# Designing an antibody Fv against FliT

The site on the flagellar protein FliT from Lactobacillaceae poses a mixed chemical problem. Its helices present nonpolar side chains among glutamines and charges of both signs, so a binder must cover the greasy parts without stranding the polar ones. All structures and outcomes here are computed predictions, with no assay behind them.

Target: MLSSAAISEIVDGLWLSVTSLLNETNRLKKHSRSQRDYDAVVAERVTPRLAALDELIDWLPTDRLSDAAQTRLAAIRQGMSQLKEDQHRQLDADLLKKRNLDREEGRISRHRRF

Starting Fv: VH: QVQLQQPGAELVKPGASVKLSCKASGYTFTELILNWVKQRPGQGLEWIGNVALLIDLINYNEKFKNKATLTVDTSSSTAYMQLSSLTSDDSAFYYCVRGLADRLDYWGQGTLVTVSA VL: EIVMTQAAPSVPVTPGESVSISCRSSKSLLYSDGKTELNWFLQRPGQSPQLLIYRISKRYSGVPDRFSGSGSETAFTLRTSRVEAEDVGVYYCMQDIGRQYTFGSGTKLELK

The two are predicted to dock like this:
């Protein structure tokens, strides 16, 4: 049985870790120059951390936590789900092509909507 | 003690946009997952999307990605959904819904959007 | 992508009867990392939907114990014993595995 204070510290740590990974994968989606570079950084820096976080979250006795903690964990699980999708994300080939042309010419590609 | 306040009705013209509001009363706004659900009169429920502000994530149903835009204003504890390029198919009730944890257990009263010339 | 099917659009009932409402998913919900989130809602005429059952079988606070839920994998059932007039309305199942929620088409419970 973990104390309320211990649970709060664990949830804060999970929140920080998931947010850090979401920020990193967002940067990779926006700035990677090739699918190969994206996949390599994801495999090195994201996938191992995601697996460890998934194990920690599965370990928590969610049903016995306070409503506040369960609510925070529900949001954190949304982030985990997004990261699992990002592990296998295919970057838009047209966006990559324009990104590389803009670098060579010093121009920024016009935005694309997803 | 959390309440979700939505305006009762909006009358709009085809081709226009409308921005629906959902004001959450309470100090836990930033930790909530706020959902939006569509229901045409006499029809079923369709999930539109949600905002998980704690982790800065917005999720959309694929059907609504080009129709709905979800935003929040934390200073007023208000969530917004903008519906664009309105047609008669958009005439419906639109609910905001919070989940305690991930249970959709508290529903606003809904806003009836009527698209009419 | 997960489609939730409620084959019966309407179920006529007499007060005091027991009734079952079925819901099927297009994919097994058993393999969602030990988390199975199948929920049931009731929408009474003129009202917003209200949560009845979550996690297949757990009654939400304030829901009468005549309501129960069961099921596994792709087949789920909501049962209400001794139907009362206040039970009239449309019943929806919903899955919320992952981040894409889908509702069933609804089953209207109506008096004969």
């Amino acid at each position: 049985m973990l104390s309320s204070a211990a649970i709060s510290e664990i949830v804060d740590g999970l929140w920080l870790s998931v947010t850090s990974l979401l920020n990193e994968t967002n940067r990779l989606k926006k700035h990677s120059r090739s699918q190969r570079d994206y996949d390599a950084v994801v495999a090195e820096r994201v996938t191992p951390r995601l697996a460890a976080l998934d194990e920690l979250i599965d370990w928590l006795p969610t049903d016995r936590l306070s409503d506040a903690a369960q609510t925070r964990l529900a949001a954190i699980r949304q982030g985990m789900s997004q990261l699992k999708e990002d592990q296998h994300r295919q970057l838009d080939a047209d966006l990559l092509k324009k990104r590389n042309l803009d670098r060579e010419e010093g121009r920024i590609s016009r935005h694309r909507r997803f | 003690q959390v309440q979700l306040q939505q305006p009762g009705a909006e009358l709009v013209k085809p081709g226009a946009s409308v921005k629906l509001s959902c004001k959450a009363s309470g100090y836990t706004f930033t930790e909530l997952i706020l959902n939006w659900v569509k229901q045409r009169p006499g029809q079923g429920l369709e999930w539109i999307g949600n905002v998980a502000l704690l982790i800065d994530l917005i999720n959309y149903n694929e059907k609504f990605k080009n129709k709905a835009t979800l935003t929040v204003d934390t200073s007023s504890s208000t969530a917004y959904m903008q519906l664009s390029s309105l047609t008669s198919d958009d005439s419906a009730f639109y609910y905001c819904v919070r989940g305690l944890a991930d249970r959709l257990d508290y529903w606003g009263q809904g806003t009836l959007v009527t698209v009419s010339a | 992508e997960i489609v939730m099917t409620q084959a019966a659009p309407s179920v006529p009932v007499t007060p005091g009867e027991s009734v079952s409402i079925s819901c099927r998913s297009s994919k097994s919900l058993l393999y969602s990392d030990g988390k199975t989130e199948l929920n049931w809602f009731l929408q009474r005429p003129g009202q917003s939907p209200q949560l009845l059952i979550y996690r297949i079988s757990k009654r939400y606070s304030g829901v009468p114990d005549r309501f129960s839920g069961s099921g596994s994998e792709t087949a789920f059932t909501l049962r209400t014993s001794r139907v009362e007039a206040e039970d009239v309305g449309v019943y929806y199942c919903m899955q919320d595995i992952g981040r894409q929620y889908t509702f069933g088409s609804g089953t209207k419970l109506e008096l004969k």

Numbering is sequential along each chain, without an antibody scheme. Heavy-chain and light-chain residues belong to the binder. Each design is built on and compared with the incumbent, the best design so far.

## Heavy-chain Asp102 to Tyr

Heavy-chain Asp102, in CDR-H3, grazes target Ala74. With Tyr here, the predicted outcome for binding is a large decline. No reliable pose emerges, possibly because the ring needs more room than is available. The starting design remains the incumbent.

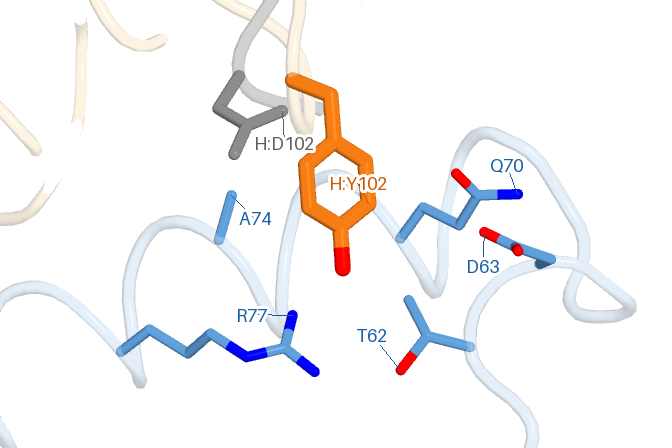
Heavy-chain Asp102 to Tyr, overlaid on the earlier pose near target Gln70, Ala74 and Arg77, with the old side chain gray, the new orange and target residues blue. Only one of the repeated predictions is pictured each time, with dashes for its possible hydrogen bonds; only those that persist from model to model count as bonds in the text.

## Heavy-chain Glu31 to Asp

Heavy-chain Glu31, in CDR-H1, lies against target Arg72 and forms a salt bridge with it. When it is shortened to Asp, predicted binding holds. Asp still touches Arg72 but loses the bridge, which suggests that this pairing contributes little. The incumbent stays.

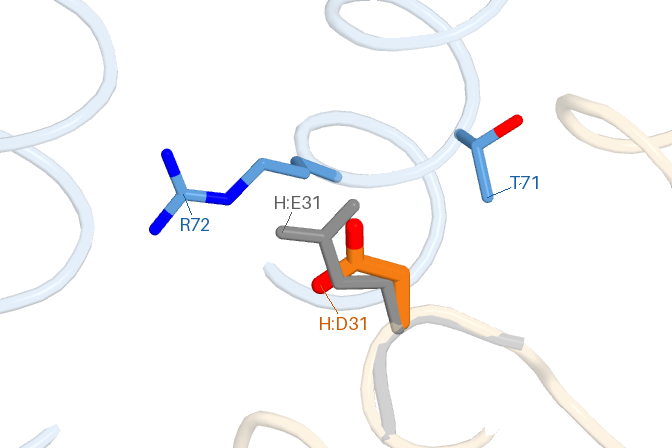
Heavy-chain Glu31 to Asp, with target Thr71 and Arg72.

## Heavy-chain Ile55 to Leu and Gly99 to Gln

Heavy-chain Ile55, in CDR-H2, rests against target Leu22, Ala75 and Gln78, while heavy-chain Gly99, in CDR-H3, brushes target Thr71. The predicted direction for binding is sharply downward, and the pair is dropped.

Leu55 shifts to target Trp15, Val18 and Ile76, keeping Ala75, and Gln99 still only brushes Thr71. Heavy-chain Ala52 gains contact with target Ala75 and heavy-chain Arg103 a salt bridge to target Asp67, but light-chain Arg99 loses its hydrogen bond to target Gln82. Leucine's different branching may reseat the loop, though this design cannot separate the mutations.

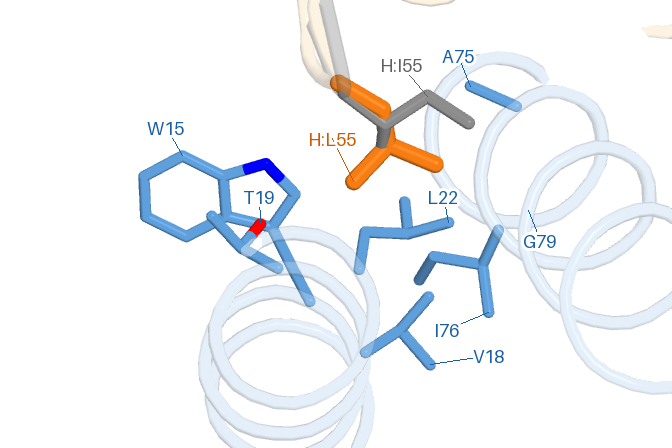
Heavy-chain Ile55 to Leu, with target Trp15, Val18, Leu22, Ala75 and Ile76.

## Light-chain Tyr101 to Gln

Light-chain Tyr101, in CDR-L3, hydrogen-bonds to target Gln78. The modelled result of placing Gln here is a large decline in binding, so Tyr stays. Gln makes no lasting target contact, and light-chain Arg55 loses its salt bridge to target Asp63. The rigid ring probably holds its hydroxyl where a shorter, flexible amide cannot reach.

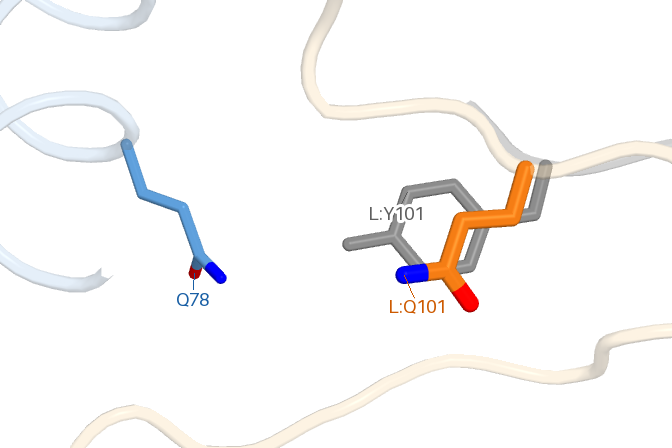
Light-chain Tyr101 to Gln, with target Gln78.

## Heavy-chain Gly99 to Gln

Heavy-chain Gly99, at the fringe of target Thr71, now becomes Gln on its own. Predicted binding holds, and the incumbent is unchanged. Gln skims target Thr71 and Gln78. The heavy-chain Arg103 bridge to target Asp67 appears while the heavy-chain Glu31 bridge to target Arg72 disappears, perhaps an even trade. The earlier pair's decline therefore points to Ile55 to Leu, alone or in combination.

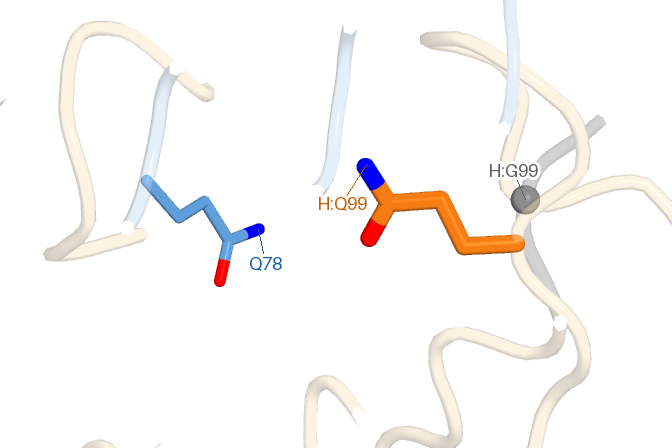
Heavy-chain Gly99 to Gln, with target Gln78.

## Heavy-chain Ala52 to Val and light-chain Tyr31 to Arg

Heavy-chain Ala52, in CDR-H2, just reaches target Gln78, and light-chain Tyr31, in CDR-L1, has no lasting target contact. The predicted direction for binding is upward, and this design becomes the incumbent.

Val52 settles against target Ala75, plausibly filling space above that small side chain. Arg31 lies along target Arg77 despite their like charges. Heavy-chain Ile55 trades target Ala75 for Thr19, heavy-chain Arg103 bridges to target Asp67, and light-chain Ser32 hydrogen-bonds to target Asp58. Neither mutation can be credited separately.

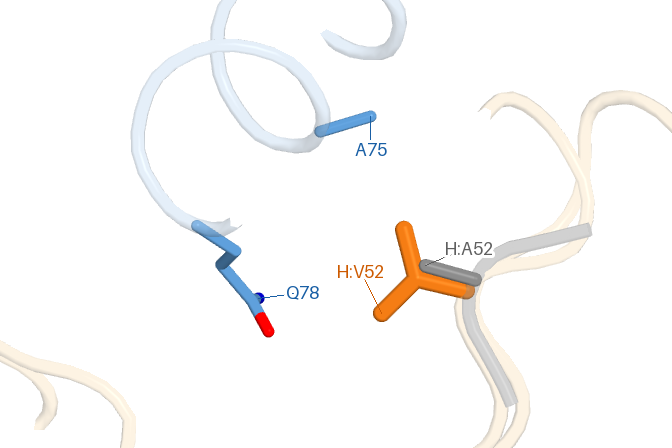
Heavy-chain Ala52 to Val, with target Ala75 and Gln78.

## Heavy-chain Leu100 to His and light-chain Arg99 to Leu

Heavy-chain Leu100, in CDR-H3, contacts target Asp67. Light-chain Arg99, in CDR-L3, runs along target Gln78, Ser81 and Gln82, hydrogen-bonding to Ser81 and Gln82 and forming a salt bridge with Glu85. The predicted outcome for binding is a decline, and neither mutation is kept.

His100 adds a hydrogen bond to Asp67. Leu99 covers the same patch as Arg but cannot make its polar bonds, a loss that may outweigh anything His offers.

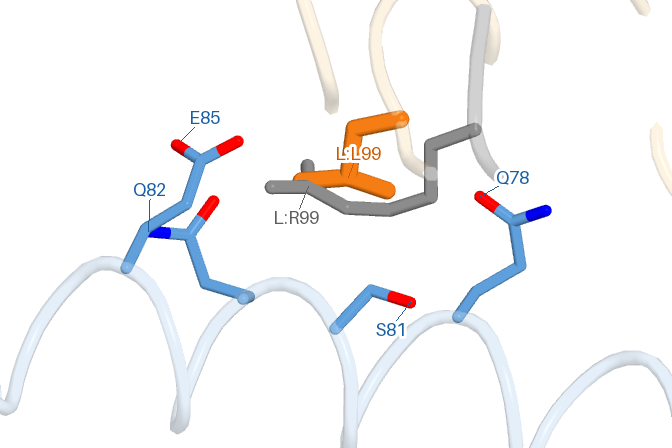
Light-chain Arg99 to Leu, with target Gln78, Ser81, Gln82 and Glu85.

## Heavy-chain Ile55 to Lys and light-chain Arg31 to Trp

Heavy-chain Ile55 sits against target Thr19, Leu22 and Gln78, and light-chain Arg31 against target Arg77. With Lys and Trp in their places, predicted binding worsens greatly and the incumbent stands. The complex cannot be modelled with confidence. A charge on a largely nonpolar patch is a plausible cause, as is the bulk of Trp.

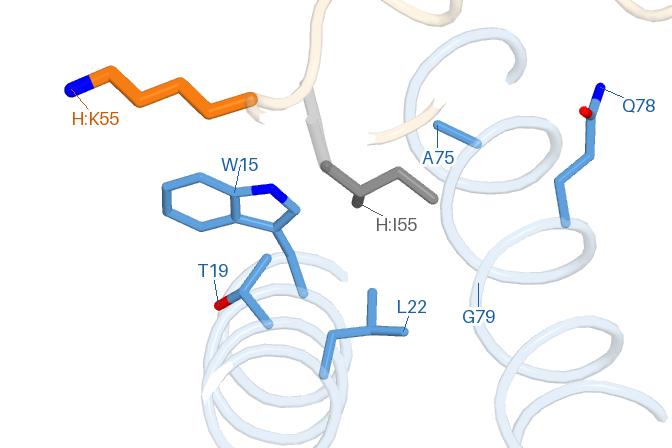
Heavy-chain Ile55 to Lys, overlaid on the earlier pose near target Trp15, Thr19, Leu22 and Gln78.

## Heavy-chain Leu53 to Ile and light-chain Arg99 to Leu

Heavy-chain Leu53, in CDR-H2, has no lasting target contact, whereas light-chain Arg99 bonds to target Ser81, Gln82 and Glu85. The predicted direction for binding is steeply downward, and both mutations are discarded. No dependable pose is found. Leu99 retained a pose in its earlier pairing, so Ile53 may add harm by altering the loop's shape.

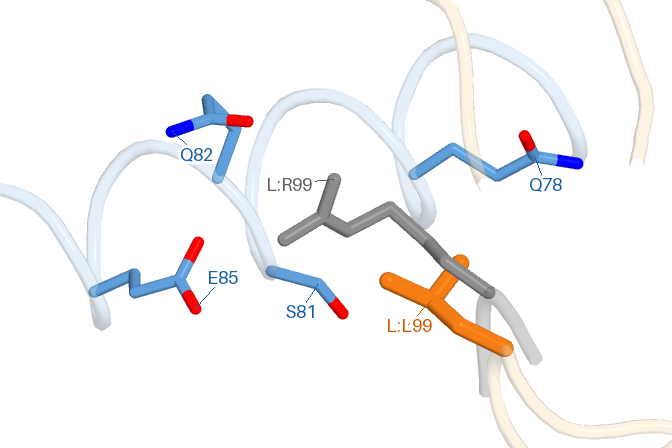
Light-chain Arg99 to Leu, with target Gln78, Ser81, Gln82 and Glu85.

## Heavy-chain Val52 to Phe and Asn59 to Arg

In CDR-H2, heavy-chain Val52 contacts target Ala75 and heavy-chain Asn59 hydrogen-bonds to target Gln78. The computed outcome for binding is a large decline, leaving the incumbent in place. The pose becomes uncertain. Both replacements are much larger, and either could crowd the helix.

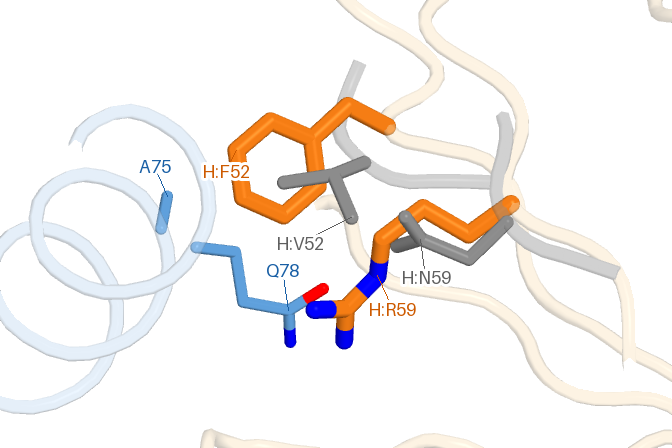
Heavy-chain Val52 to Phe and Asn59 to Arg, overlaid on the earlier pose near target Ala75 and Gln78.

## Heavy-chain Asp102 to Asn

Heavy-chain Asp102 makes only glancing contact with target Ala74. When it becomes Asn, predicted binding holds, and the incumbent keeps Asp. Asn has no lasting target contact. The charge seems dispensable, which suggests that size was the trouble with Tyr.

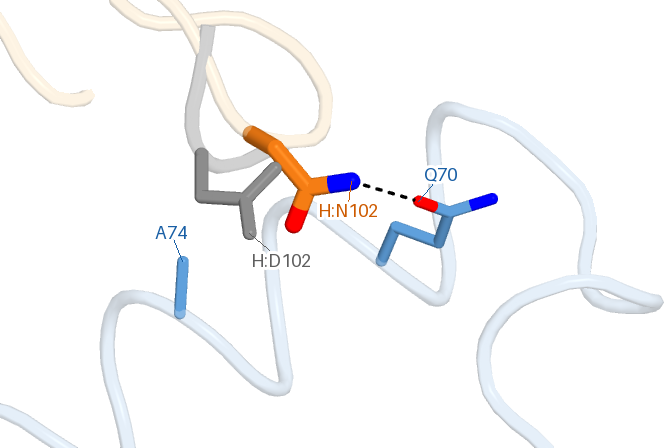
Heavy-chain Asp102 to Asn, with target Gln70 and Ala74.

## Heavy-chain Leu54 to Ser and light-chain Ile56 to Ala

Heavy-chain Leu54, in CDR-H2, has a backbone hydrogen bond to target Trp15 and leans on target Arg72 and Ala75. Light-chain Ile56, in CDR-L2, makes no lasting target contact. The predicted direction for binding is upward, making this the new incumbent.

Ser54 keeps the backbone bond and gives up the packing, while heavy-chain Ile55 regains target Ala75. A smaller neighbour may let Ile55 seat better. Ala56 also stays clear of the target, but an indirect contribution cannot be excluded.

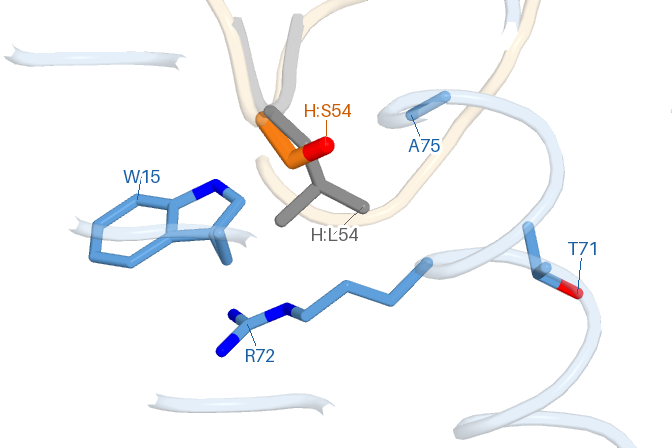
Heavy-chain Leu54 to Ser, with target Trp15, Arg72 and Ala75.

## Heavy-chain Val52 to Leu and Ser54 to Arg

Heavy-chain Val52 meets target Ala75, and heavy-chain Ser54 bonds through its backbone to target Trp15. The predicted outcome for binding is a large decline, so the pair is set aside.

Leu52 extends to target Gln78. Arg54 lies against Trp15 without the backbone bond and brings positive charge near target Arg72. Heavy-chain Ile55 gains contact with Trp15, and heavy-chain Ile33 loses target Ala75. Crowding, repulsion or both could be responsible.

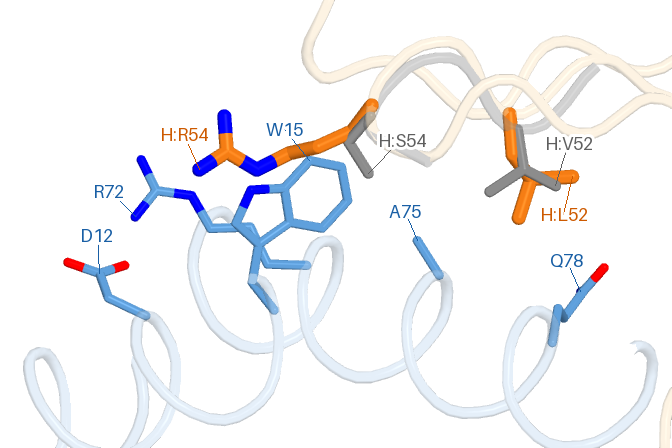
Heavy-chain Ser54 to Arg and Val52 to Leu, with target Trp15, Arg72, Ala75 and Gln78.

## Heavy-chain Gly99 to Gln

Heavy-chain Gly99 still brushes target Thr71 in the current incumbent. With Gln here, predicted binding improves, and the mutation is carried forward. Gln only skims target Thr71 and Gln78, so contacts do not explain the gain. Since it was neutral in the starting design, its effect appears to depend on the mutations adopted since.

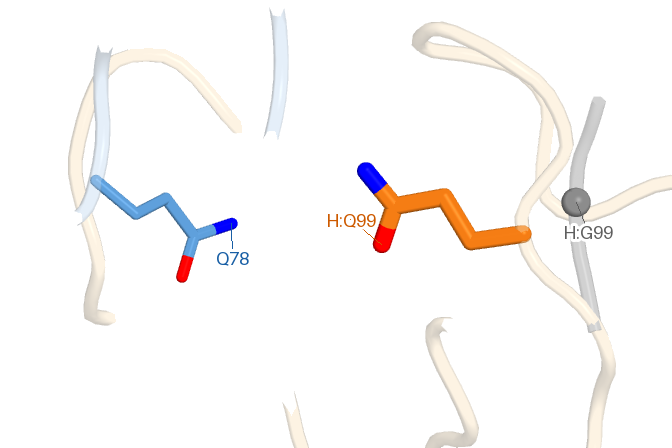
Heavy-chain Gly99 to Gln, with target Gln78.

## Light-chain Asp33 to Asn

Light-chain Asp33, in CDR-L1, touches target Asp58 and forms a salt bridge with target Arg77. The predicted direction for binding with Asn is downward, so Asp stays. Asn keeps the Asp58 contact but loses the bridge. The charge probably matters, especially with light-chain Arg31 also close to Arg77.

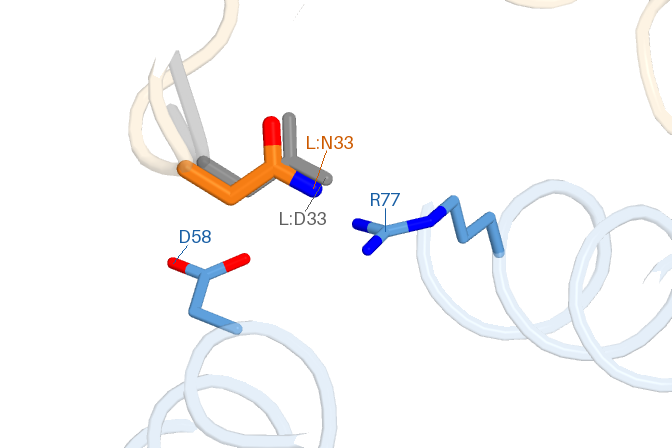
Light-chain Asp33 to Asn, with target Asp58 and Arg77.

## The resulting design

The best design carries heavy-chain Ala52 to Val, Leu54 to Ser and Gly99 to Gln, with light-chain Tyr31 to Arg and Ile56 to Ala. It is predicted to bind far better than the start, through a confidently modelled interface.

Final Fv: VH: QVQLQQPGAELVKPGASVKLSCKASGYTFTELILNWVKQRPGQGLEWIGNVVLSIDLINYNEKFKNKATLTVDTSSSTAYMQLSSLTSDDSAFYYCVRQLADRLDYWGQGTLVTVSA VL: EIVMTQAAPSVPVTPGESVSISCRSSKSLLRSDGKTELNWFLQRPGQSPQLLIYRASKRYSGVPDRFSGSGSETAFTLRTSRVEAEDVGVYYCMQDIGRQYTFGSGTKLELK

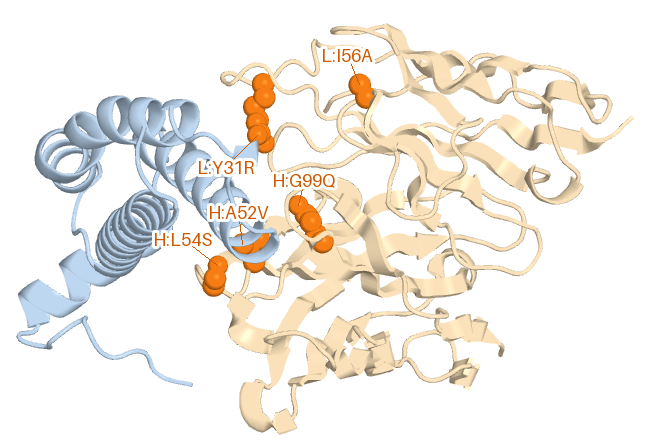
The final complex, with the target pale blue, the binder pale orange and side chains that differ from the start as orange spheres.

## What FliT wants from a binder

Over target Thr19, Leu22 and Ala75, the predictions favor compact, branched hydrophobes: heavy-chain Val52 and Ile55. Beside them, a small residue at heavy-chain 54 preserves the backbone bond to target Trp15. Gln at heavy-chain 99 helps in this setting.

The polar surface favors matched partners: light-chain Tyr101 and heavy-chain Asn59 for target Gln78, light-chain Arg99 for target Ser81, Gln82 and Glu85, and light-chain Asp33 for target Arg77. Tyr101 and Asp33 have the clearest support, since each is tested alone.

The predictions disfavor an aromatic ring at heavy-chain 102. On the weaker evidence of paired mutations, they also argue against residues larger than Val at heavy-chain 52, Arg at heavy-chain 54, Leu or Lys at heavy-chain 55, and Leu at light-chain 99.